# Editing a minibinder against SD-repeat containing protein B

The target is an SD-repeat containing protein B domain-containing protein from Pseudomonadota, possibly just one domain of it.

Target sequence: MKIIYGNIDKNGSIVSGSGDFTVENVGTGQYKVGFNQAFHLVPSVVGSQTDYDSSNQSPLDNIAFPFVETTGFSANVGGADGSFQNRSFSFIAIGE

The site spans several target strands, including Ser44 to Ser48 and Ser90 to Ile92, and the surrounding loops. The 67-residue binder meets it with two helices, a short strand and connecting loops.

Starting binder: DDEEKEKLIRGLEMRLEPMEKGHPASFNIVVNEEDDDEAMQLLAEAFKALQGGPAALKAFIEKLKAS

A model of the two together, with the target as the first chain:
């Protein structure tokens, strides 16, 4: 079992984590996470927005993972209205 | 593996502190059903705990530390 985890700010900077991945903010509300060492099988990913200290965050704000691969995953974050917005998030990737 | 279990604990603990402060959270998950049964079962338990609120998450973290 292999685990990669991280806390990412709205600009794509790594706040904390397992230290074995990279992040790029590739568009508004769009992030690409790259694993330094790939999983053997496509991992499972769980995550949530973590937009702390912001009065703009709603319980309906969410994160989606449209692409998950052995080498990394993409994350889309945004507001309750479906808009893409740069917001912090955390994730846990679990696999082989 | 005790090292990977510690990483799971740390990842979950990063979520517990904001949840205890009442920060709103909506969790989403993508599951690879071809992973081994141990990883899938652990993921399902972690996701259920994350959705169960701060008390449920804390109880799951304590269970992991005790196992």
């Amino acid at each position: 079992m292999k685990i990669i985890y991280g806390n990412i700010d709205k600009n794509g900077s790594i706040v904390s984590g397992s230290g074995d991945f990279t992040v790029e903010n590739v568009g508004t509300g769009q992030y690409k996470v790259g694993f330094n060492q790939a999983f053997h099988l496509v991992p499972s990913v769980v995550g949530s927005q973590t937009d702390y200290d912001s009065s703009n965050q709603s319980p309906l704000d969410n994160i989606a993972f449209p692409f998950v691969e052995t080498t990394g995953f993409s994350a889309n974050v945004g507001g309750a209205d479906g808009s893409f917005q740069n917001r912090s998030f955390s994730f846990i990737a679990i696999g082989e | 593996d005790d090292e990977e279990k510690e990483k799971l604990i740390r990842g979950l603990e990063m979520r517990l502190e904001p949840m205890e402060k009442g920060h709103p959270a909506s969790f989403n998950i993508v599951v690879n059903e071809e992973d081994d049964d141990e990883a899938m079962q652990l993921l399902a338990e972690a996701f259920k705990a994350l959705q169960g609120g701060p008390a449920a998450l804390k109880a799951f973290i304590e269970k992991l530390k005790a196992s």

All structures and outcomes here are computed predictions, with no binding measured. Each candidate is made from, and compared with, the best design so far, called the parent sequence.

## Arg10Val and Ile29Trp

Problem: How does the binder fare with Arg10Val in its first helix and Ile29Trp in its strand?

Solution: It ranks far lower. In the parent sequence, Arg10 rests against target Tyr5 and Ile29 against target Val46. The candidate cannot be placed reliably, so its contacts are unknown. Valine may be too short or tryptophan too bulky, but the effects cannot be separated.

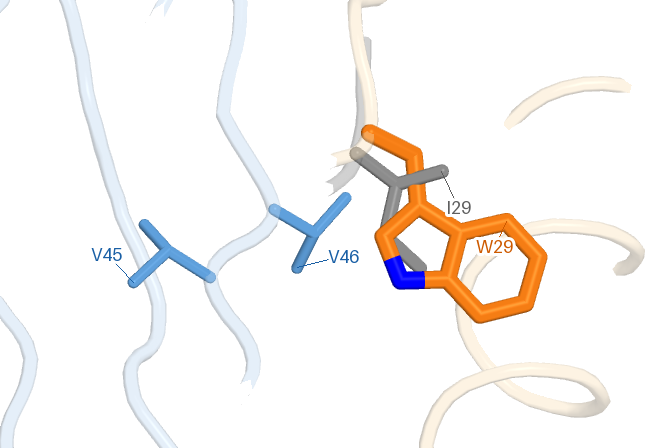
Ile29Trp near target Val45 and Val46, with the old side chain gray, the new one orange and target residues blue. Throughout, dashed lines are the polar contacts of just the one model drawn; a bond that most other predictions lack is treated as absent in the text.

## Gly11Ile and Pro18Phe

Problem: What follows from Gly11Ile and Pro18Phe, both in the first helix?

Solution: Predicted binding is much worse, with no dependable binding arrangement. Originally, Gly11 grazes target Tyr5 and Ile92, while Pro18 lies against target Tyr52. Glycine has no side chain, so isoleucine could crowd a close approach, though phenylalanine may also contribute.

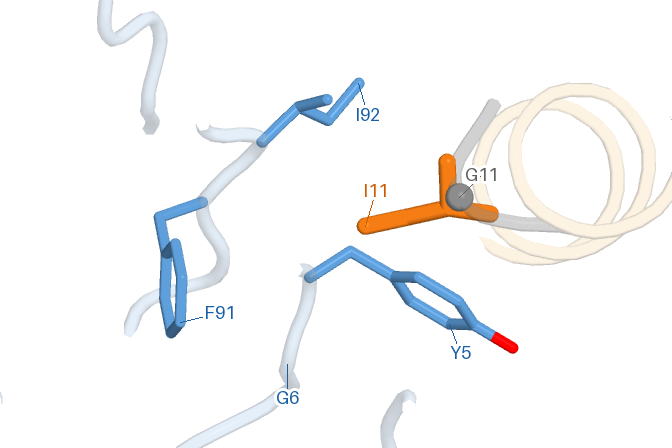
Gly11Ile beside target Tyr5, Gly6, Phe91 and Ile92.

## Leu12Ile and Asp35Glu

Problem: What happens with Leu12Ile in the first helix and Asp35Glu in the loop after the strand?

Solution: The candidate ranks far lower. Leu12 had contacted target Ile92, and Asp35 had only skimmed the target around Leu41 and Glu96. No trustworthy complex emerges to explain the drop. Isoleucine branches nearer the backbone and suits helices less well, while glutamate extends a negative charge; either could matter.

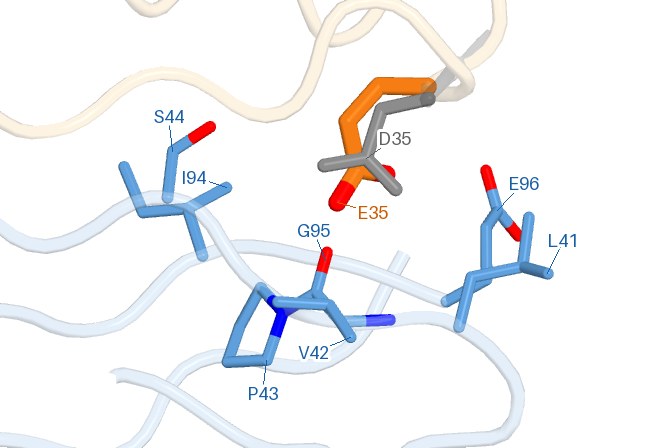
Asp35Glu with target Leu41 to Ser44 and Ile94 to Glu96.

## Ala25Leu and Phe27Ile

Problem: How do Ala25Leu and Phe27Ile, in the loop before the strand, affect the binder?

Solution: It is predicted to bind worse. In the parent sequence, Phe27 leans on target Ser48, which Ala25 just brushes. The candidate's position is uncertain, but losing the ring or adding bulk nearby might unsettle this loop.

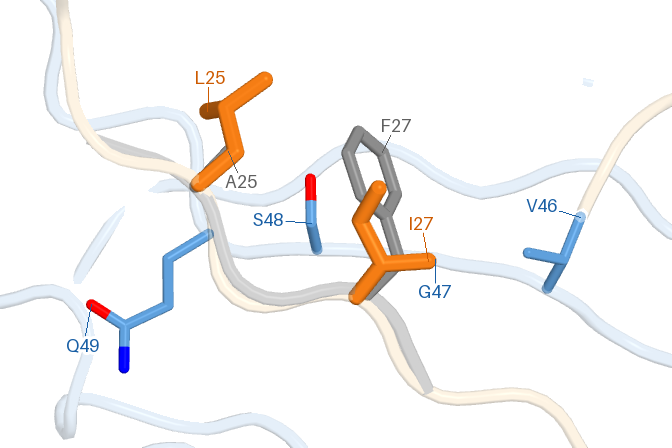
Phe27Ile and Ala25Leu alongside target Val46 to Gln49.

## His23Val

Problem: Where does the loop edit His23Val leave the ranking?

Solution: About where it was. Histidine sits against target Tyr52, whereas valine touches target Gln57. The exchange suggests that a ring is dispensable here. The parent sequence stays.

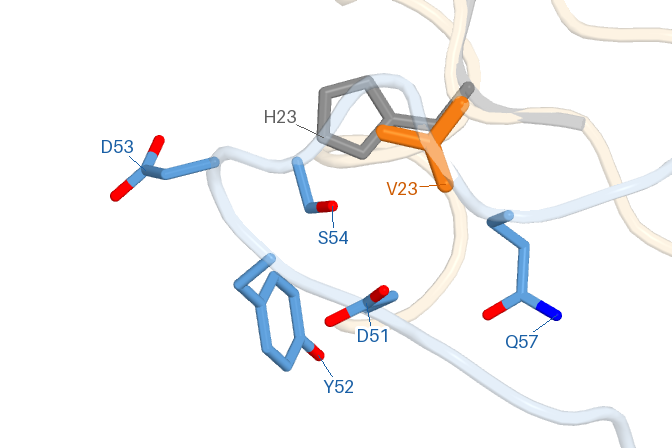
His23Val near target Tyr52, Asp53 and Gln57.

## Arg15Phe

Problem: What does Arg15Phe do in the first helix?

Solution: The candidate ranks higher and becomes the parent sequence. Arginine's hydrogen bonds to target Ser48 and Tyr52 give way to phenylalanine packing against target Thr50, Ser90 and Ile92. This edit stands alone, so the gain is its own. Covering the partly nonpolar patch probably repays more than holding a flexible, charged side chain there.

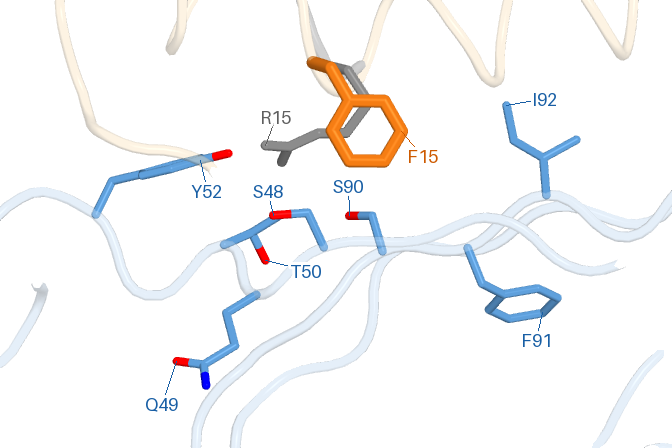
Arg15Phe among target Ser48, Thr50, Tyr52, Ser90 and Ile92.

## Asn28Gln and Leu43Met

Problem: What comes of Asn28Gln in the strand with Leu43Met in the second helix?

Solution: Predicted binding is better, and both edits carry forward. Gln28 retains the backbone pairing with target Gly47, trades a hydrogen bond to the target's Ile63 backbone for one to Asn62, and extends its packing from Ile63 to Asn62 and Phe65. Met43 keeps leucine's contacts with target Ser44 and Ile94 and adds Val45 and Val46, although binder Glu4 loses touch with target Met1. Longer, flexible side chains plausibly fill the interface better, but neither edit can take sole credit.

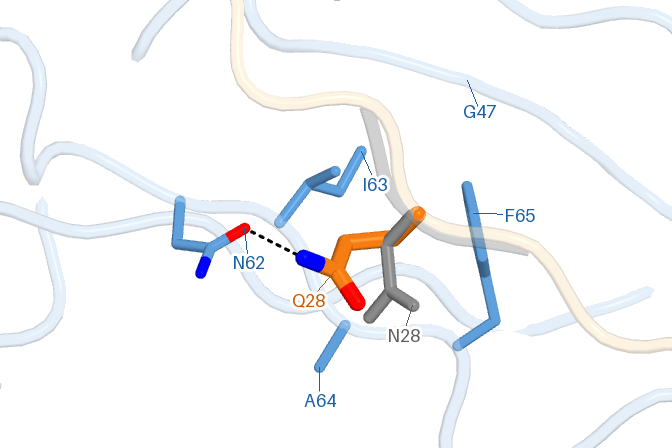
Asn28Gln with target Gly47, Asn62, Ile63 and Phe65.

## Asn32Glu and Asp35Trp

Problem: How does the loop after the strand take Asn32Glu and Asp35Trp?

Solution: The ranking falls far lower. Asn32 had hydrogen-bonded to the target's Val42 backbone and, through its own backbone, to Ser44. Glu32, whose charged side chain cannot donate a hydrogen bond, only contacts target Leu41. Trp35 replaces an unfavorable charge near target Glu96 with packing against Gly95 and Glu96.

The binder also shifts: Phe15 gains contacts, but Pro24 leaves target Gln57 and Pro59, and Ser26 loses its bond to target Ser48. Lost anchoring, added bulk or both may be responsible.

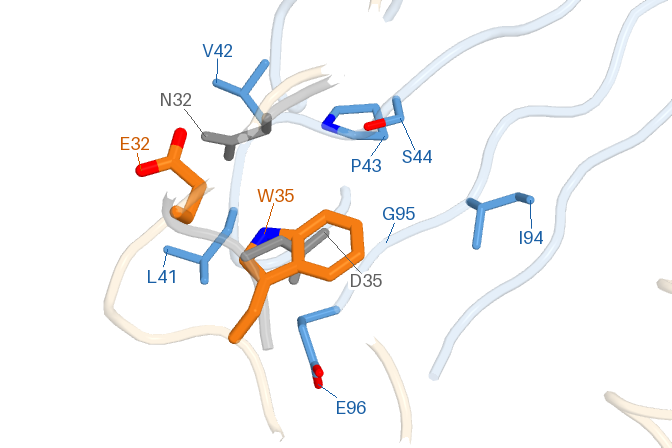
Asp35Trp and Asn32Glu near target Leu41, Val42, Ser44, Gly95 and Glu96.

## His23Asn and Asp36Glu

Problem: What is the effect of the loop edits His23Asn and Asp36Glu?

Solution: Predicted binding is essentially unchanged, and neither is kept. Asn23 touches target Tyr52 as histidine does. Glu36, like aspartate, sets a negative charge against target Glu96, so that repulsion presumably persists. Elsewhere, binder Asp35 no longer lies close to that glutamate, and binder Leu8 loses contact with target Ile3.

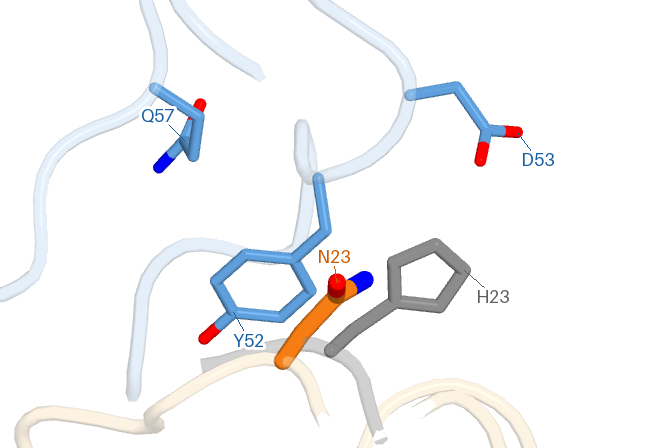
His23Asn beside target Tyr52, Asp53 and Gln57.

## Met43Tyr

Problem: How does Met43Tyr fare in the second helix?

Solution: It is predicted to bind much worse. Tyrosine keeps the contact with target Ile94 and hydrogen-bonds to the Gly95 backbone, but gives up methionine's packing against Ser44, Val45 and Val46. Binder Gln28 and Asp36 also lose contacts, while Glu4 and Phe27 gain some. A rigid, polar-tipped ring seems to fit poorly where leucine and methionine are both accommodated.

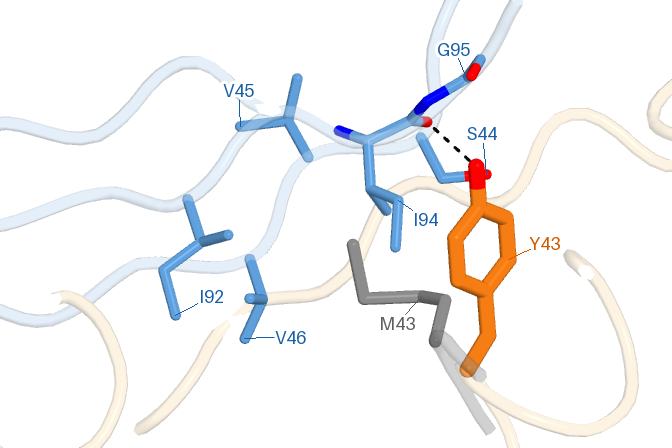
Met43Tyr among target Ser44, Val45, Val46, Ile94 and Gly95.

## Asn32Thr

Problem: What does Asn32Thr do just after the strand?

Solution: The candidate ranks about level, so the parent sequence stays. Threonine preserves the hydrogen bonds to the target's Val42 backbone and Ser44, and adds contact with Pro43. Its hydroxyl can apparently stand in for asparagine's amide as a short-reach donor.

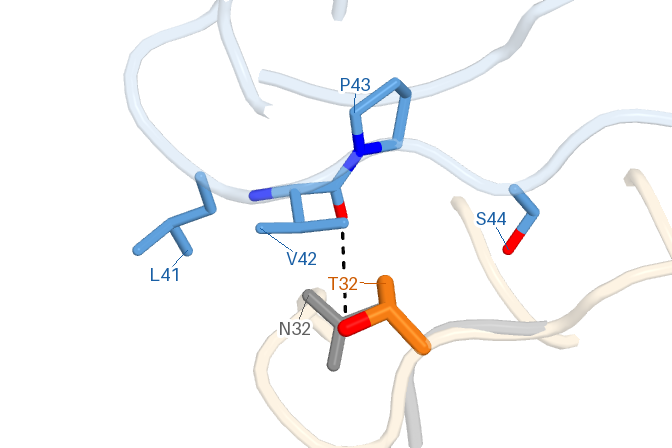
Asn32Thr next to target Leu41 to Ser44.

## Phe27Gln and Met40Lys

Problem: What results from Phe27Gln before the strand and Met40Lys in the second helix?

Solution: This candidate ranks far lower. Gln27 only grazes target Gly47 and Ser48, where phenylalanine sat against Ser48. Binder Phe15 and Ser26 gain contacts, but Leu8, His23 and Gln28 lose some. Neither residue at position 40 steadily touches the target. Losing the ring may loosen the interface, though lysine could disturb the binder's own fold.

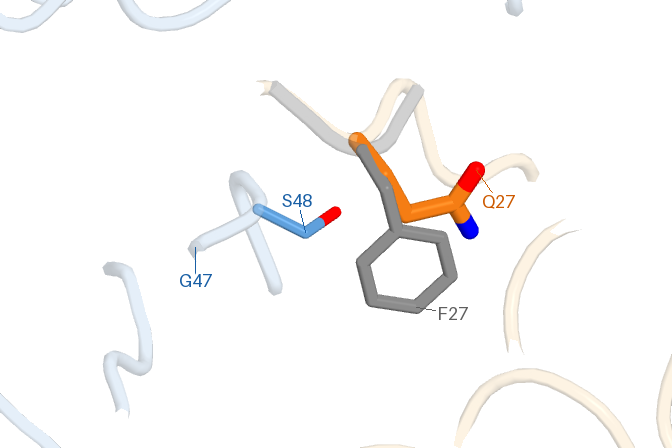
Phe27Gln facing target Gly47 and Ser48.

## Ser26Asn and Asp36Thr

Problem: How do Ser26Asn and Asp36Thr, in the loops flanking the strand, compare with the parent sequence?

Solution: Together they rank higher, and both carry forward. Asn26 exchanges serine's hydrogen bonds with target Ser48 and Asn62 for bonds to the backbone of target Pro59 and Asp61. Thr36 still touches target Glu96, but now offers a hydrogen bond in place of a like charge. Binder Ala39 also gains contact with target Met1. Relief of repulsion and new loop anchoring are both plausible causes.

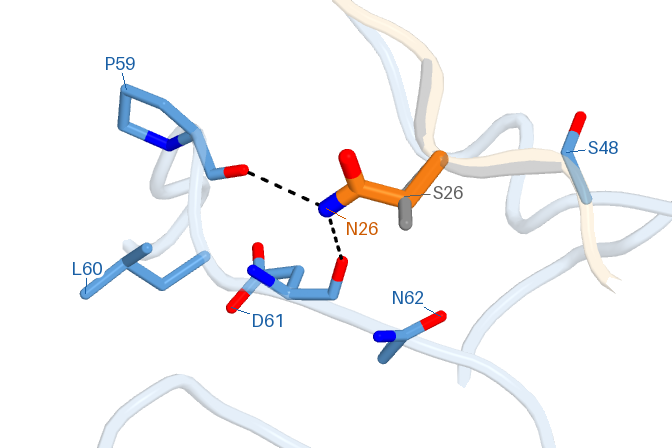
Ser26Asn with target Ser48 and Pro59 to Asn62.

## Pro18Tyr

Problem: What follows from Pro18Tyr in the first helix?

Solution: Predicted binding holds roughly steady, and the edit is not retained. Tyrosine keeps proline's contact with target Tyr52, reaches Thr50 and hydrogen-bonds to Gln57, while binder Phe15 picks up target Gly47 and Phe91. These additions bring no clear gain. A ring evidently fits here, which hints that Gly11Ile was the more damaging partner of Pro18Phe.

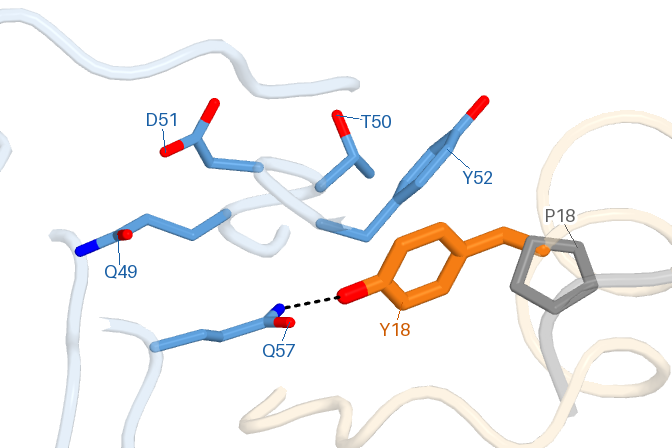
Pro18Tyr near target Thr50, Tyr52 and Gln57.

## Gly11Leu and Phe27Met

Problem: What happens when Gly11Leu in the first helix joins Phe27Met before the strand?

Solution: The candidate is predicted to bind much worse and cannot be positioned with any certainty. It adds bulk where Gly11 skims target Tyr5 and Ile92, and removes the ring lying against target Ser48. Both positions have featured in earlier drops, but always with a second edit, so the blame remains unresolved.

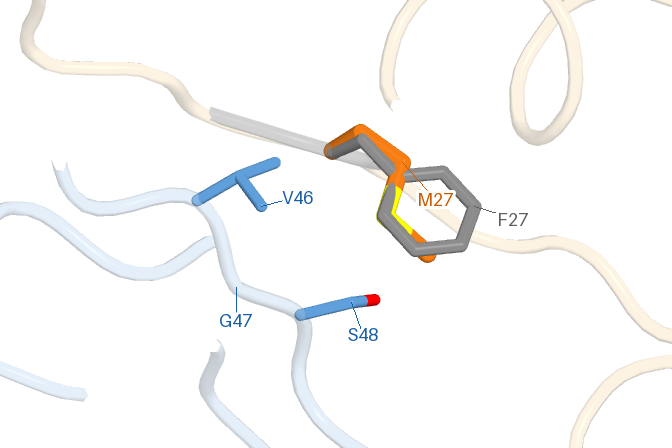
Phe27Met alongside target Val46, Gly47 and Ser48.

## His23Glu and Asn32Gln

Problem: Where do the loop edits His23Glu and Asn32Gln place the binder?

Solution: Lower than the parent sequence. Glu23 still touches target Tyr52 and gains a hydrogen bond to the Asp53 backbone, but brings like charges together at Asp53. Gln32 keeps its backbone bond to target Ser44 and touches Val42 and Pro43, yet loses the bond to the Val42 backbone. Binder Ala39 also leaves target Met1. Repulsion, an overlong donor or both could explain the decline.

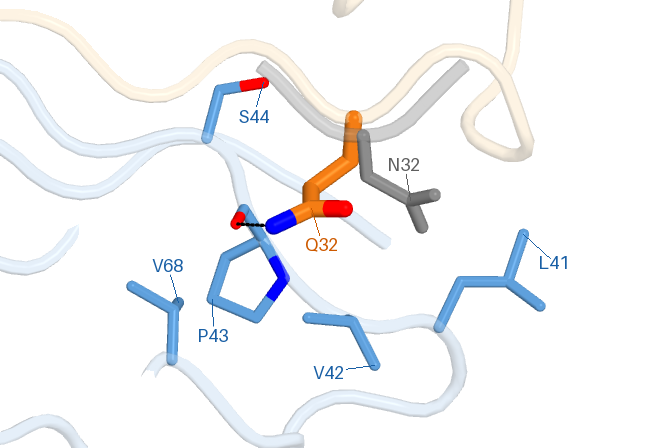
Asn32Gln with target Val42, Pro43, Ser44 and Val68.

## Glu4Gln and Asp35Gln

Problem: What is the effect of Glu4Gln in the first helix and Asp35Gln after the strand?

Solution: The ranking hardly moves, and neither edit is kept. Gln4 preserves the hydrogen bond to the target's Ile3 backbone. Gln35 removes a like charge near target Glu96, bonds to the backbone of Leu41, Val42 and Glu96, and touches Leu41 and Gly95. However, binder Thr36 loses its bond to that glutamate, perhaps offsetting the gains.

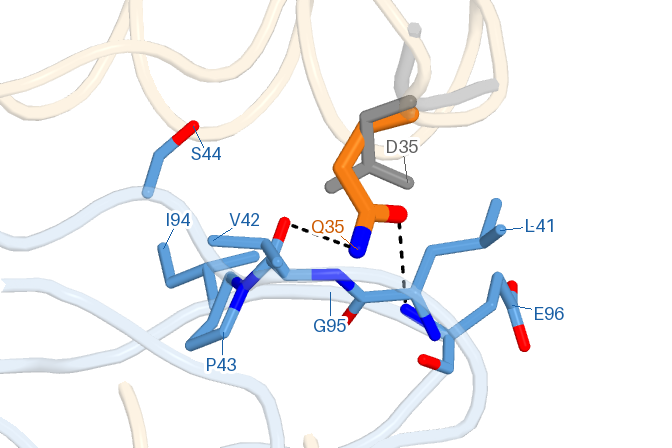
Asp35Gln among target Leu41, Val42, Gly95 and Glu96.

## The resulting binder

The best design carries Arg15Phe, Ser26Asn, Asn28Gln, Asp36Thr and Leu43Met. It ranks far higher than the start, and its interface is predicted with confidence.

Final binder: DDEEKEKLIRGLEMFLEPMEKGHPANFQIVVNEEDTDEAMQLMAEAFKALQGGPAALKAFIEKLKAS

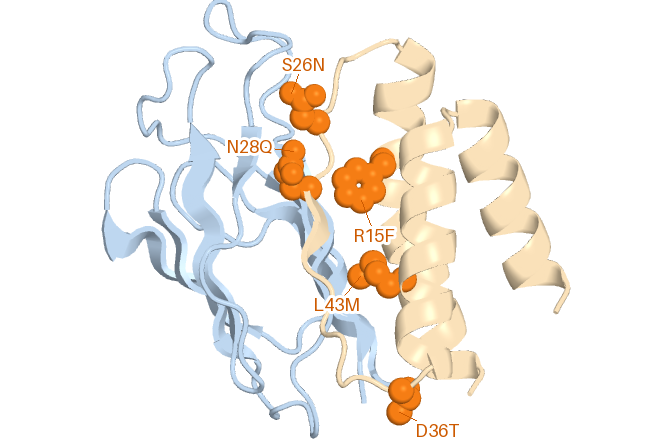
The whole final complex, with the target pale blue, the binder pale orange and side chains that differ from the start as orange spheres.

## What this target wants

The predictions favor a binder strand that pairs with the target's backbone, Gln28 with target Gly47 and Val30 with target Val45, surrounded by nonpolar packing. Binder Ile29, Met43, Phe47 and Leu50 gather on target Val46, while binder Leu12 and Phe15 cover target Ile92. The clearest preferences, from single edits, are phenylalanine over arginine at position 15 and flexible methionine over tyrosine at 43.

In the binder's loops, the predictions favor neutral hydrogen-bond donors: asparagine or threonine at 32 for the target's Val42 backbone and, as a jointly tested pair, asparagine at 26 and threonine at 36. Position 18 tolerates tyrosine and position 23 tolerates valine or asparagine, without clear benefit.

On the weaker evidence of paired edits, the predictions favor keeping binder Gly11 small and Phe27 aromatic, and avoiding longer side chains at 32 or a new negative charge beside target Asp53. Extra contacts alone are not enough to improve predicted binding.